Editing a minibinder against the acetolactate synthase small subunit

Our target is the small, regulatory subunit of acetolactate synthase from Eubacteriales. The site is a mostly helical surface, where small and hydrophobic residues lie among charged ones.

The target sequence: MKHVLSALVNNTPGVTSRVSSLFRRRGYNIDSFIGSSTEDERFSRLTIVVRGDDIVIAQVISQLQKLEDIISIEDIQQESMISKVLLFMKVKADVDDRVGIIVVANACNARVIEMSKDYLILEALDSEDRITEMIEIFKPYGIIELVKTGVVAMKR

The starting binder, 64 residues long: DEFRGVVKFKGKKKDKIKKYKQLVKALKKMAKEVKEKQKGNKLIATFLTDNGELTLKASKEDDN

Folding the sequences together gives this model.
Amino acid sequence: MKHVLSALVNNTPGVTSRVSSLFRRRGYNIDSFIGSSTEDERFSRLTIVVRGDDIVIAQVISQLQKLEDIISIEDIQQESMISKVLLFMKVKADVDDRVGIIVVANACNARVIEMSKDYLILEALDSEDRITEMIEIFKPYGIIELVKTGVVAMKR
Amino acid sequence: DEFRGVVKFKGKKKDKIKKYKQLVKALKKMAKEVKEKQKGNKLIATFLTDNGELTLKASKEDDN
């Protein structure tokens, strides 16, 4: 089961390294990890998607709270969460497939941002689950490569 | 108004049907409603998505 942890941290050198080392030492599973500035330059926000049961997540939160640079940490519940992932996906697009890919992309709220002789690049901004489903939809055409962000999340 | 799109698969029978079935399987996870039917040698699936309606069509014959 995946949990989205949101941590407000001091914007100091080494914070990201200390957090990642804790996960490494204890073998926690991270699906994504992003850090960015906040409205207050003294602080950064780390958004960490962790796989585990309730016991594992409680351990992760407890261990993170022991770090001096952690100001607060919250497990954002799914029903009160706003979250998005940005996806860029390069899909094989020969002559017979090009129009179909464009039609499917429009149906799935994906945008064609580049057209090339042999491929299309699609852009999508959606929940992590919808991005995962979208990747599966385009696999039959052949995915040359994809790049996606970690989860951006906020509590409502 | 709302999106309506049609995809007709082309090529050899085996390749068309494989692509059709793979897309139908994946789209069922995302769509609000699905209608599937076969009309003669044509497989047809219609999906209601958040953006509108998508129809997939594949004939069980090679495109020669």

Every structure and every effect on binding here is inferred by computation, and none is measured.

At the outset, the binder's first helix runs from Lys19, paired with target Asp97, to Met30, beside target Arg130. Binder strand residues Phe3, Val7 and Leu54 cover the target helix from Gly100 to Ala107, and binder loop residues 49 to 51 meet its end. We compare each candidate with the parent sequence, meaning the best design so far.

1. Which direction does the predicted affinity move with p.Asn51Lys? Nowhere much; it stays put. In the binder's loop, Asn51 hydrogen-bonds to the backbone of target Asn106 and touches Ala107. Lysine still touches Ala107 but bonds to target Asn109 instead. One hydrogen bond replaces another in what looks like an even trade, and the parent sequence stands.

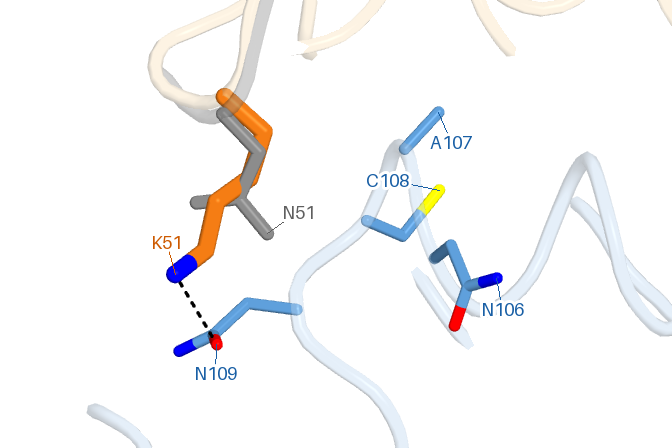
The p.Asn51Lys edit, with the old side chain gray, the new one orange, and target Asn106, Ala107, Cys108 and Asn109 blue. Throughout, dashed lines are the polar contacts of just the one model drawn; the discussion ignores those that don't recur across predictions.

2. Imagine a binder that differs from the parent sequence only by p.Met30Phe. How would its affinity compare? It is predicted to be higher. From the first helix, Met30 contacts target Cys108, Arg130, Glu133, Met134 and Ile137. Phenylalanine keeps all but Glu133 and preserves the backbone hydrogen bond to Arg130. Nearby, binder Thr49 settles against target Ala107 as binder Asn51 loses that contact. A rigid ring may fill this largely hydrophobic hollow better than a flexible chain does. We carry the edit forward.

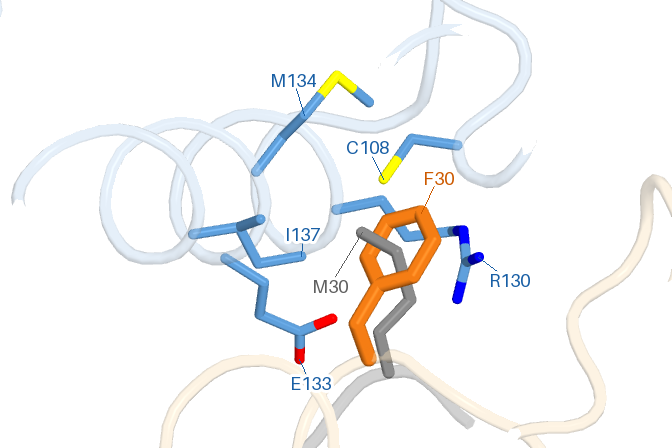
The p.Met30Phe edit among target Cys108, Arg130, Glu133, Met134 and Ile137.

3. For binding, is p.Leu27Met an upgrade or a downgrade? Neither; it is a predicted sideways move. Both side chains reach from the binder's helix to target Ile137. They are hydrophobic and similar in size, which probably makes them interchangeable here. Leucine stays.

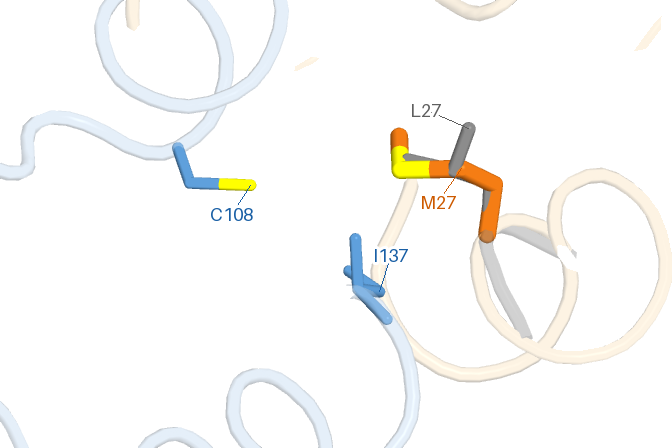
The p.Leu27Met edit beside target Cys108 and Ile137.

4. Will p.Lys19Arg/p.Asp50Gly let the binder engage the target more strongly? No, far less strongly, by prediction. At helix position 19, arginine keeps the salt bridge to target Asp97 but loses lysine's contact with Tyr141. In the loop, glycine gives up Asp50's salt bridge to target Arg130. Binder Leu23 also shifts from target Pro140 to Ile137, and binder Leu54 gains target Val104. The missing charge pair is a plausible cause, but we cannot separate the edits, and neither is kept.

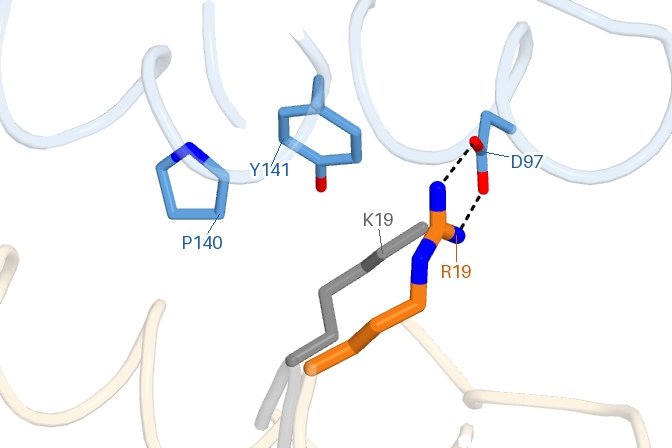
The p.Lys19Arg edit with target Asp97, Pro140 and Tyr141.

5. Which way does the computed affinity move with p.Leu23Val/p.Thr49Tyr? Steeply downward. In the parent sequence, helix residue Leu23 rests on target Pro140 and Tyr141, while loop residue Thr49 touches target Ala107 and hydrogen-bonds to its backbone. The candidate cannot be placed reliably, so its contacts are unknown. Valine is shorter and less suited to a helix, and tyrosine moves the hydroxyl much farther out; either could be responsible.

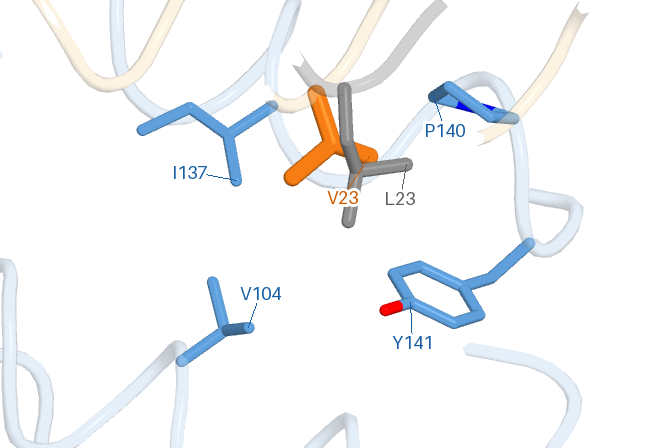
The p.Leu23Val edit with target Val104, Ile137, Pro140 and Tyr141.

6. Suppose the only difference is p.Val7Ala/p.Lys29Glu. How would affinity compare? It is expected to be lower. On the first strand, alanine still meets target Gly100 and Val103, though with less hydrophobic surface than valine. Helix position 29 only grazes target Glu133 either way, but now brings a like charge near it. Both edits may cost something, despite new contacts from binder Lys10 to target Asp96 and binder Leu54 to target Val104.

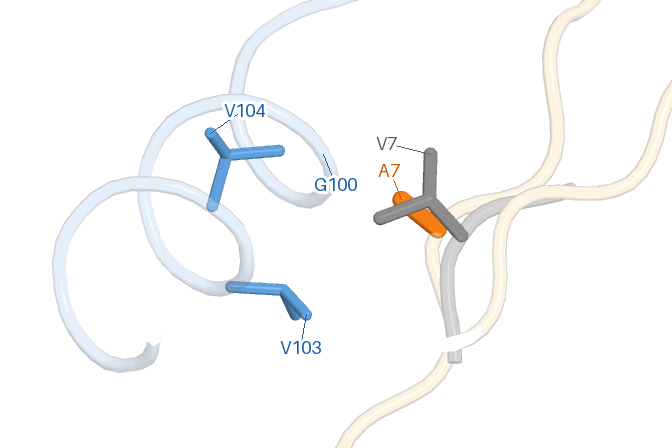
The p.Val7Ala edit facing target Gly100, Val103 and Val104.

7. Is p.Thr49Val/p.Leu54Phe an upgrade or a downgrade? A large downgrade in predicted binding. Both binder positions still touch target Ala107. Valine, however, has threonine's shape without its hydroxyl, so the loop's hydrogen bond to the Ala107 backbone disappears. The ring on the fourth strand may also be too bulky, and this pair cannot tell us which matters more.

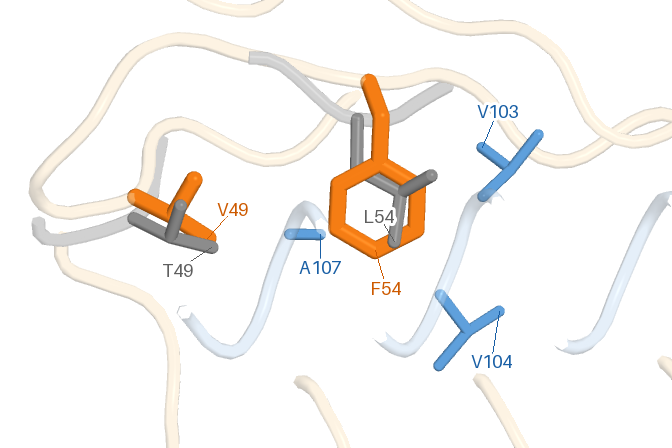
The p.Thr49Val/p.Leu54Phe edits near target Val103, Val104 and Ala107.

8. Will p.Val6Leu/p.Gln22Val make the binder hold on more strongly? No, the modelled hold is much weaker. Strand position 6 only brushes target Val103 before and after, and helix position 22 stays against target Pro140. The differences appear nearby: binder Lys19 loses target Tyr141, and binder Leu23 leaves Pro140 and Tyr141 for Ile137. One or both edits may change how the helix sits.

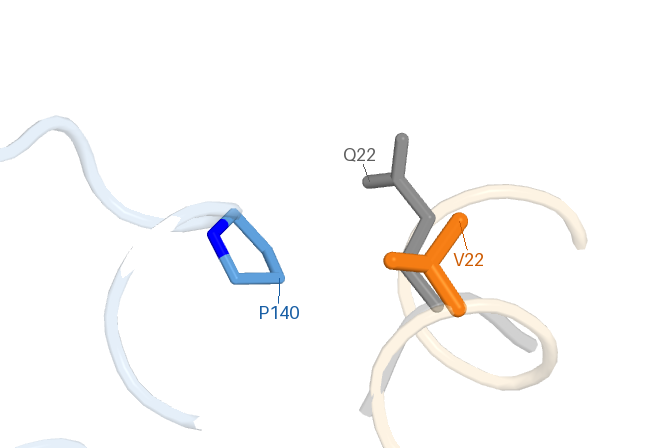
The p.Gln22Val edit beside target Pro140.

9. Where does the predicted affinity go with p.Leu48Lys? It stays about where it is. Neither residue makes a lasting target contact from this spot on the binder's third strand, which probably explains why adding a charge matters so little. The parent sequence keeps leucine.

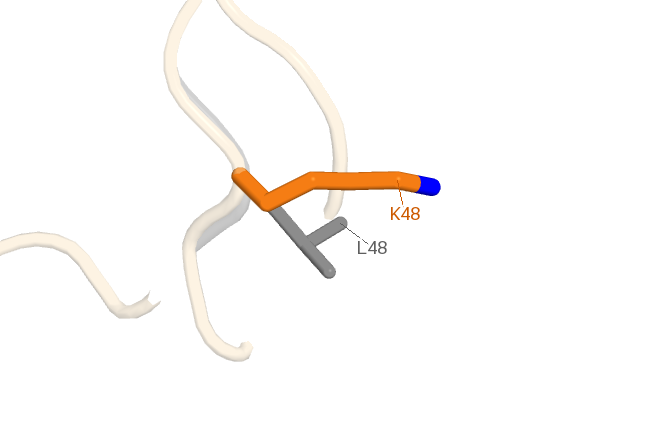
The p.Leu48Lys edit, with no target residue near enough to draw.

10. Picture the parent sequence with only p.Leu23Phe changed. How would its affinity compare? It is computed to be far lower. The ring keeps leucine's contacts with target Pro140 and Tyr141 and adds Ile137, while binder Lys19 loses Tyr141. Touching more residues need not mean fitting better: this helix position seems to need leucine's particular shape.

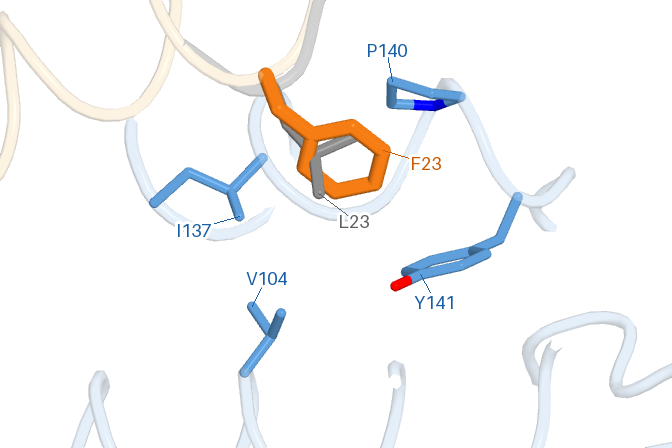
The p.Leu23Phe edit among target Val104, Ile137, Pro140 and Tyr141.

11. And is p.Leu23Arg an upgrade or a downgrade for binding? A severe predicted downgrade. Leucine's contacts with target Pro140 and Tyr141 give way to a complex too uncertain to describe. A long, charged side chain presumably suits those two rings poorly, which fits a need for both the shape and the hydrophobicity of leucine.

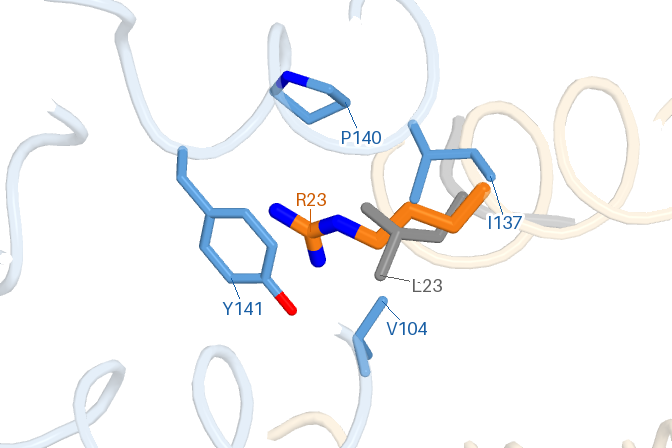
The p.Leu23Arg edit with target Val104, Ile137, Pro140 and Tyr141.

12. Will p.Leu54Glu let the binder engage more strongly? No, it is expected to engage far less strongly. Binder Leu54 lies against target Ala107, and with glutamate there, no dependable bound arrangement emerges. Alanine's methyl group offers a carboxylate no partner, so the cost of burying a charge is a likely explanation.

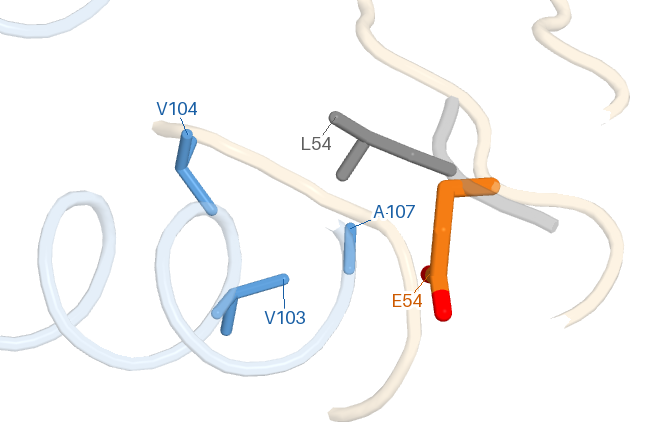
The p.Leu54Glu candidate laid onto the earlier design's pose, with target Val103, Val104 and Ala107.

13. Which direction does the modelled affinity take with p.Asn51Trp? Downward. Tryptophan exchanges the loop's hydrogen bond to the target Asn106 backbone for contact with Cys108 and Asn109. Binder Thr49 stops nestling against target Ala107, while binder Leu54 gains target Val104. Lysine gives up the same bond without evident cost, so the trouble may be tryptophan's bulk or its lack of a replacement bond.

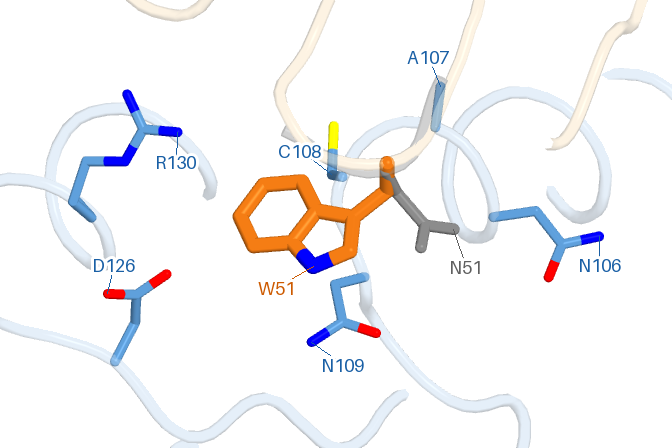
The p.Asn51Trp edit near target Asn106 to Asn109, Asp126 and Arg130.

14. Imagine changing the parent sequence only by p.Phe30Tyr. How would affinity compare? It is predicted to be roughly unchanged. Tyrosine adds hydrogen bonds to target Arg130 and the Cys108 backbone but loses contact with Met134, and binder Asn51 regains target Ala107. The new bonds may only repay the cost of taking a hydroxyl out of water. Phenylalanine stays.

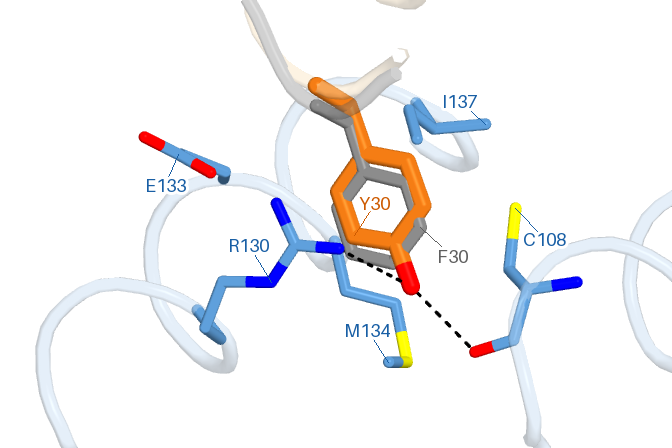
The p.Phe30Tyr edit among target Cys108, Arg130, Glu133, Met134 and Ile137.

15. For binding, is p.Ala26Tyr a step up or down? A long step down, by prediction. From the binder's helix, both residues touch target Glu136 and Ile137, so the contacts do not explain the result. Perhaps the helices lie too close to accommodate a large ring.

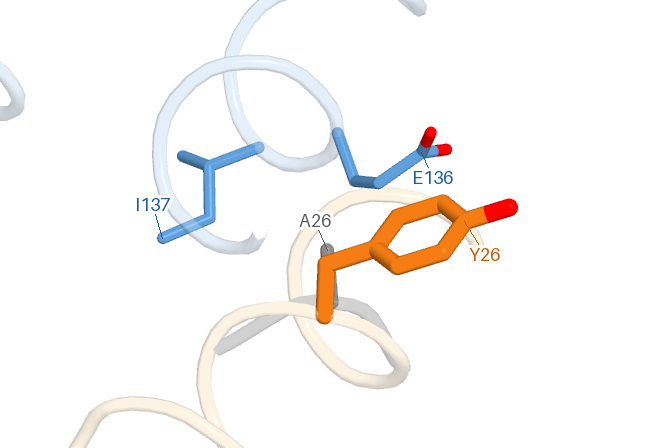
The p.Ala26Tyr edit against target Glu136 and Ile137.

16. Will p.Val7Met strengthen the binder's grip? No, the predicted grip is far weaker. Binder Val7 sits over target Gly100 and Val103, whereas the methionine candidate has no trustworthy placement. Glycine leaves a shallow dent in a helix surface, and compact valine may match it better than a long, flexible chain.

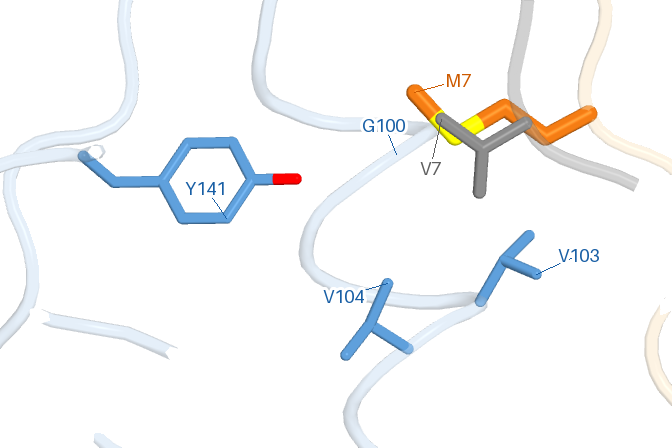
The p.Val7Met edit with target Gly100, Val103, Val104 and Tyr141.

17. Which way does the computed affinity move with p.Val7Ile? Sharply downward. Isoleucine keeps the strand's contacts with target Gly100 and Val103, yet binder Phe30 loses its backbone hydrogen bond to target Arg130. One extra carbon in a close fit may be enough to tilt the binder and disturb another part of the interface.

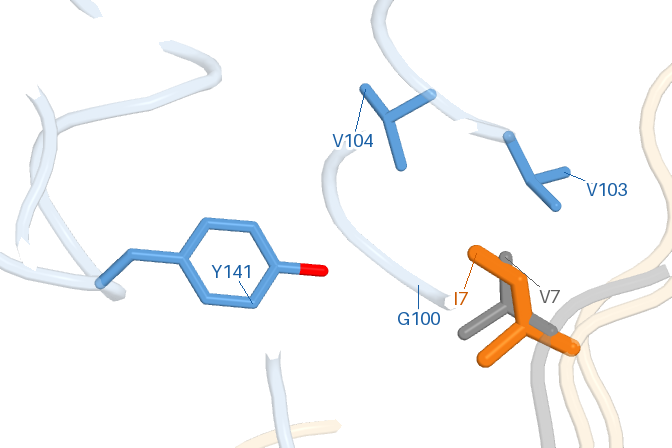
The p.Val7Ile edit with target Gly100, Val103, Val104 and Tyr141.

18. Consider a candidate that differs only by p.Phe9Ile/p.Asn51Gln. How would its affinity compare? It is predicted to be higher. Binder loop residue Phe9 only skims target Tyr141, and isoleucine has no persistent contact. Gln51 gives up the hydrogen bond to the target Asn106 backbone and lies against Ala107 and Asn109. Glutamine's reach may help, or position 9 may act through the binder's own fold; neither edit is tested alone. Both enter the parent sequence.

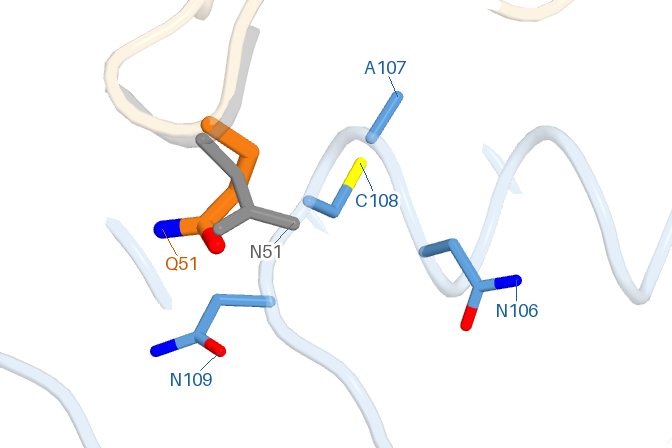
The p.Asn51Gln edit beside target Asn106, Ala107, Cys108 and Asn109.

19. Is p.Val7Ile/p.Gln51Lys an upgrade or a downgrade? A large downgrade in expected binding. Binder Ile7 adds target Val104 to Gly100 and Val103, while Lys51 keeps glutamine's contacts with target Ala107 and Asn109. Suspicion falls on isoleucine, since on earlier parent sequences it is very costly alone and lysine is about neutral. Neither is kept.

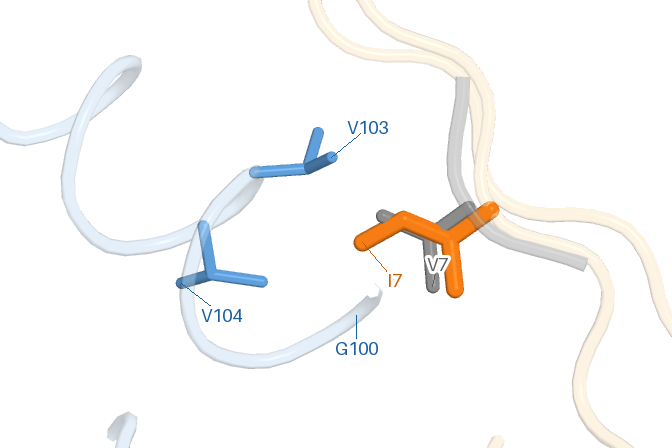
The p.Val7Ile edit facing target Gly100, Val103 and Val104.

The best design overall is candidate 18, carrying p.Phe9Ile/p.Met30Phe/p.Asn51Gln. It is predicted to bind far better than the starting binder, and its interface is modelled with confidence.

Its sequence: DEFRGVVKIKGKKKDKIKKYKQLVKALKKFAKEVKEKQKGNKLIATFLTDQGELTLKASKEDDN

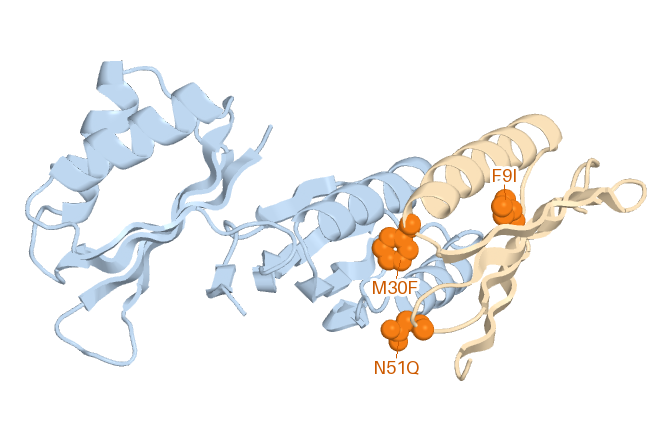
The whole final complex, with the target pale blue, the binder pale orange, and side chains that differ from the start as orange spheres.

So what does this target want? Along the binder's helix, the predictions favor an aromatic ring at position 30, against target Cys108, Arg130 and Ile137. They favor leucine or methionine at 27, small alanine over tyrosine at 26, and leucine at 23 over target Pro140 and Tyr141. On the strands, they favor valine at 7 against target Gly100 and Val103, and leucine at 54 against target Ala107. Binder Phe3 shares that surface but is never varied.

Among the binder's polar residues, the favored designs keep Lys19 paired with target Asp97 and Thr49 bonded to the target Ala107 backbone, along with Gln22 and Asp50, though each is changed only alongside another edit. Position 51 accepts several polar side chains, and the best design has glutamine there together with Ile9. The predictions argue against a ring or arginine at 23, a negative charge at 54, tryptophan at 51, and even slightly more bulk at 7.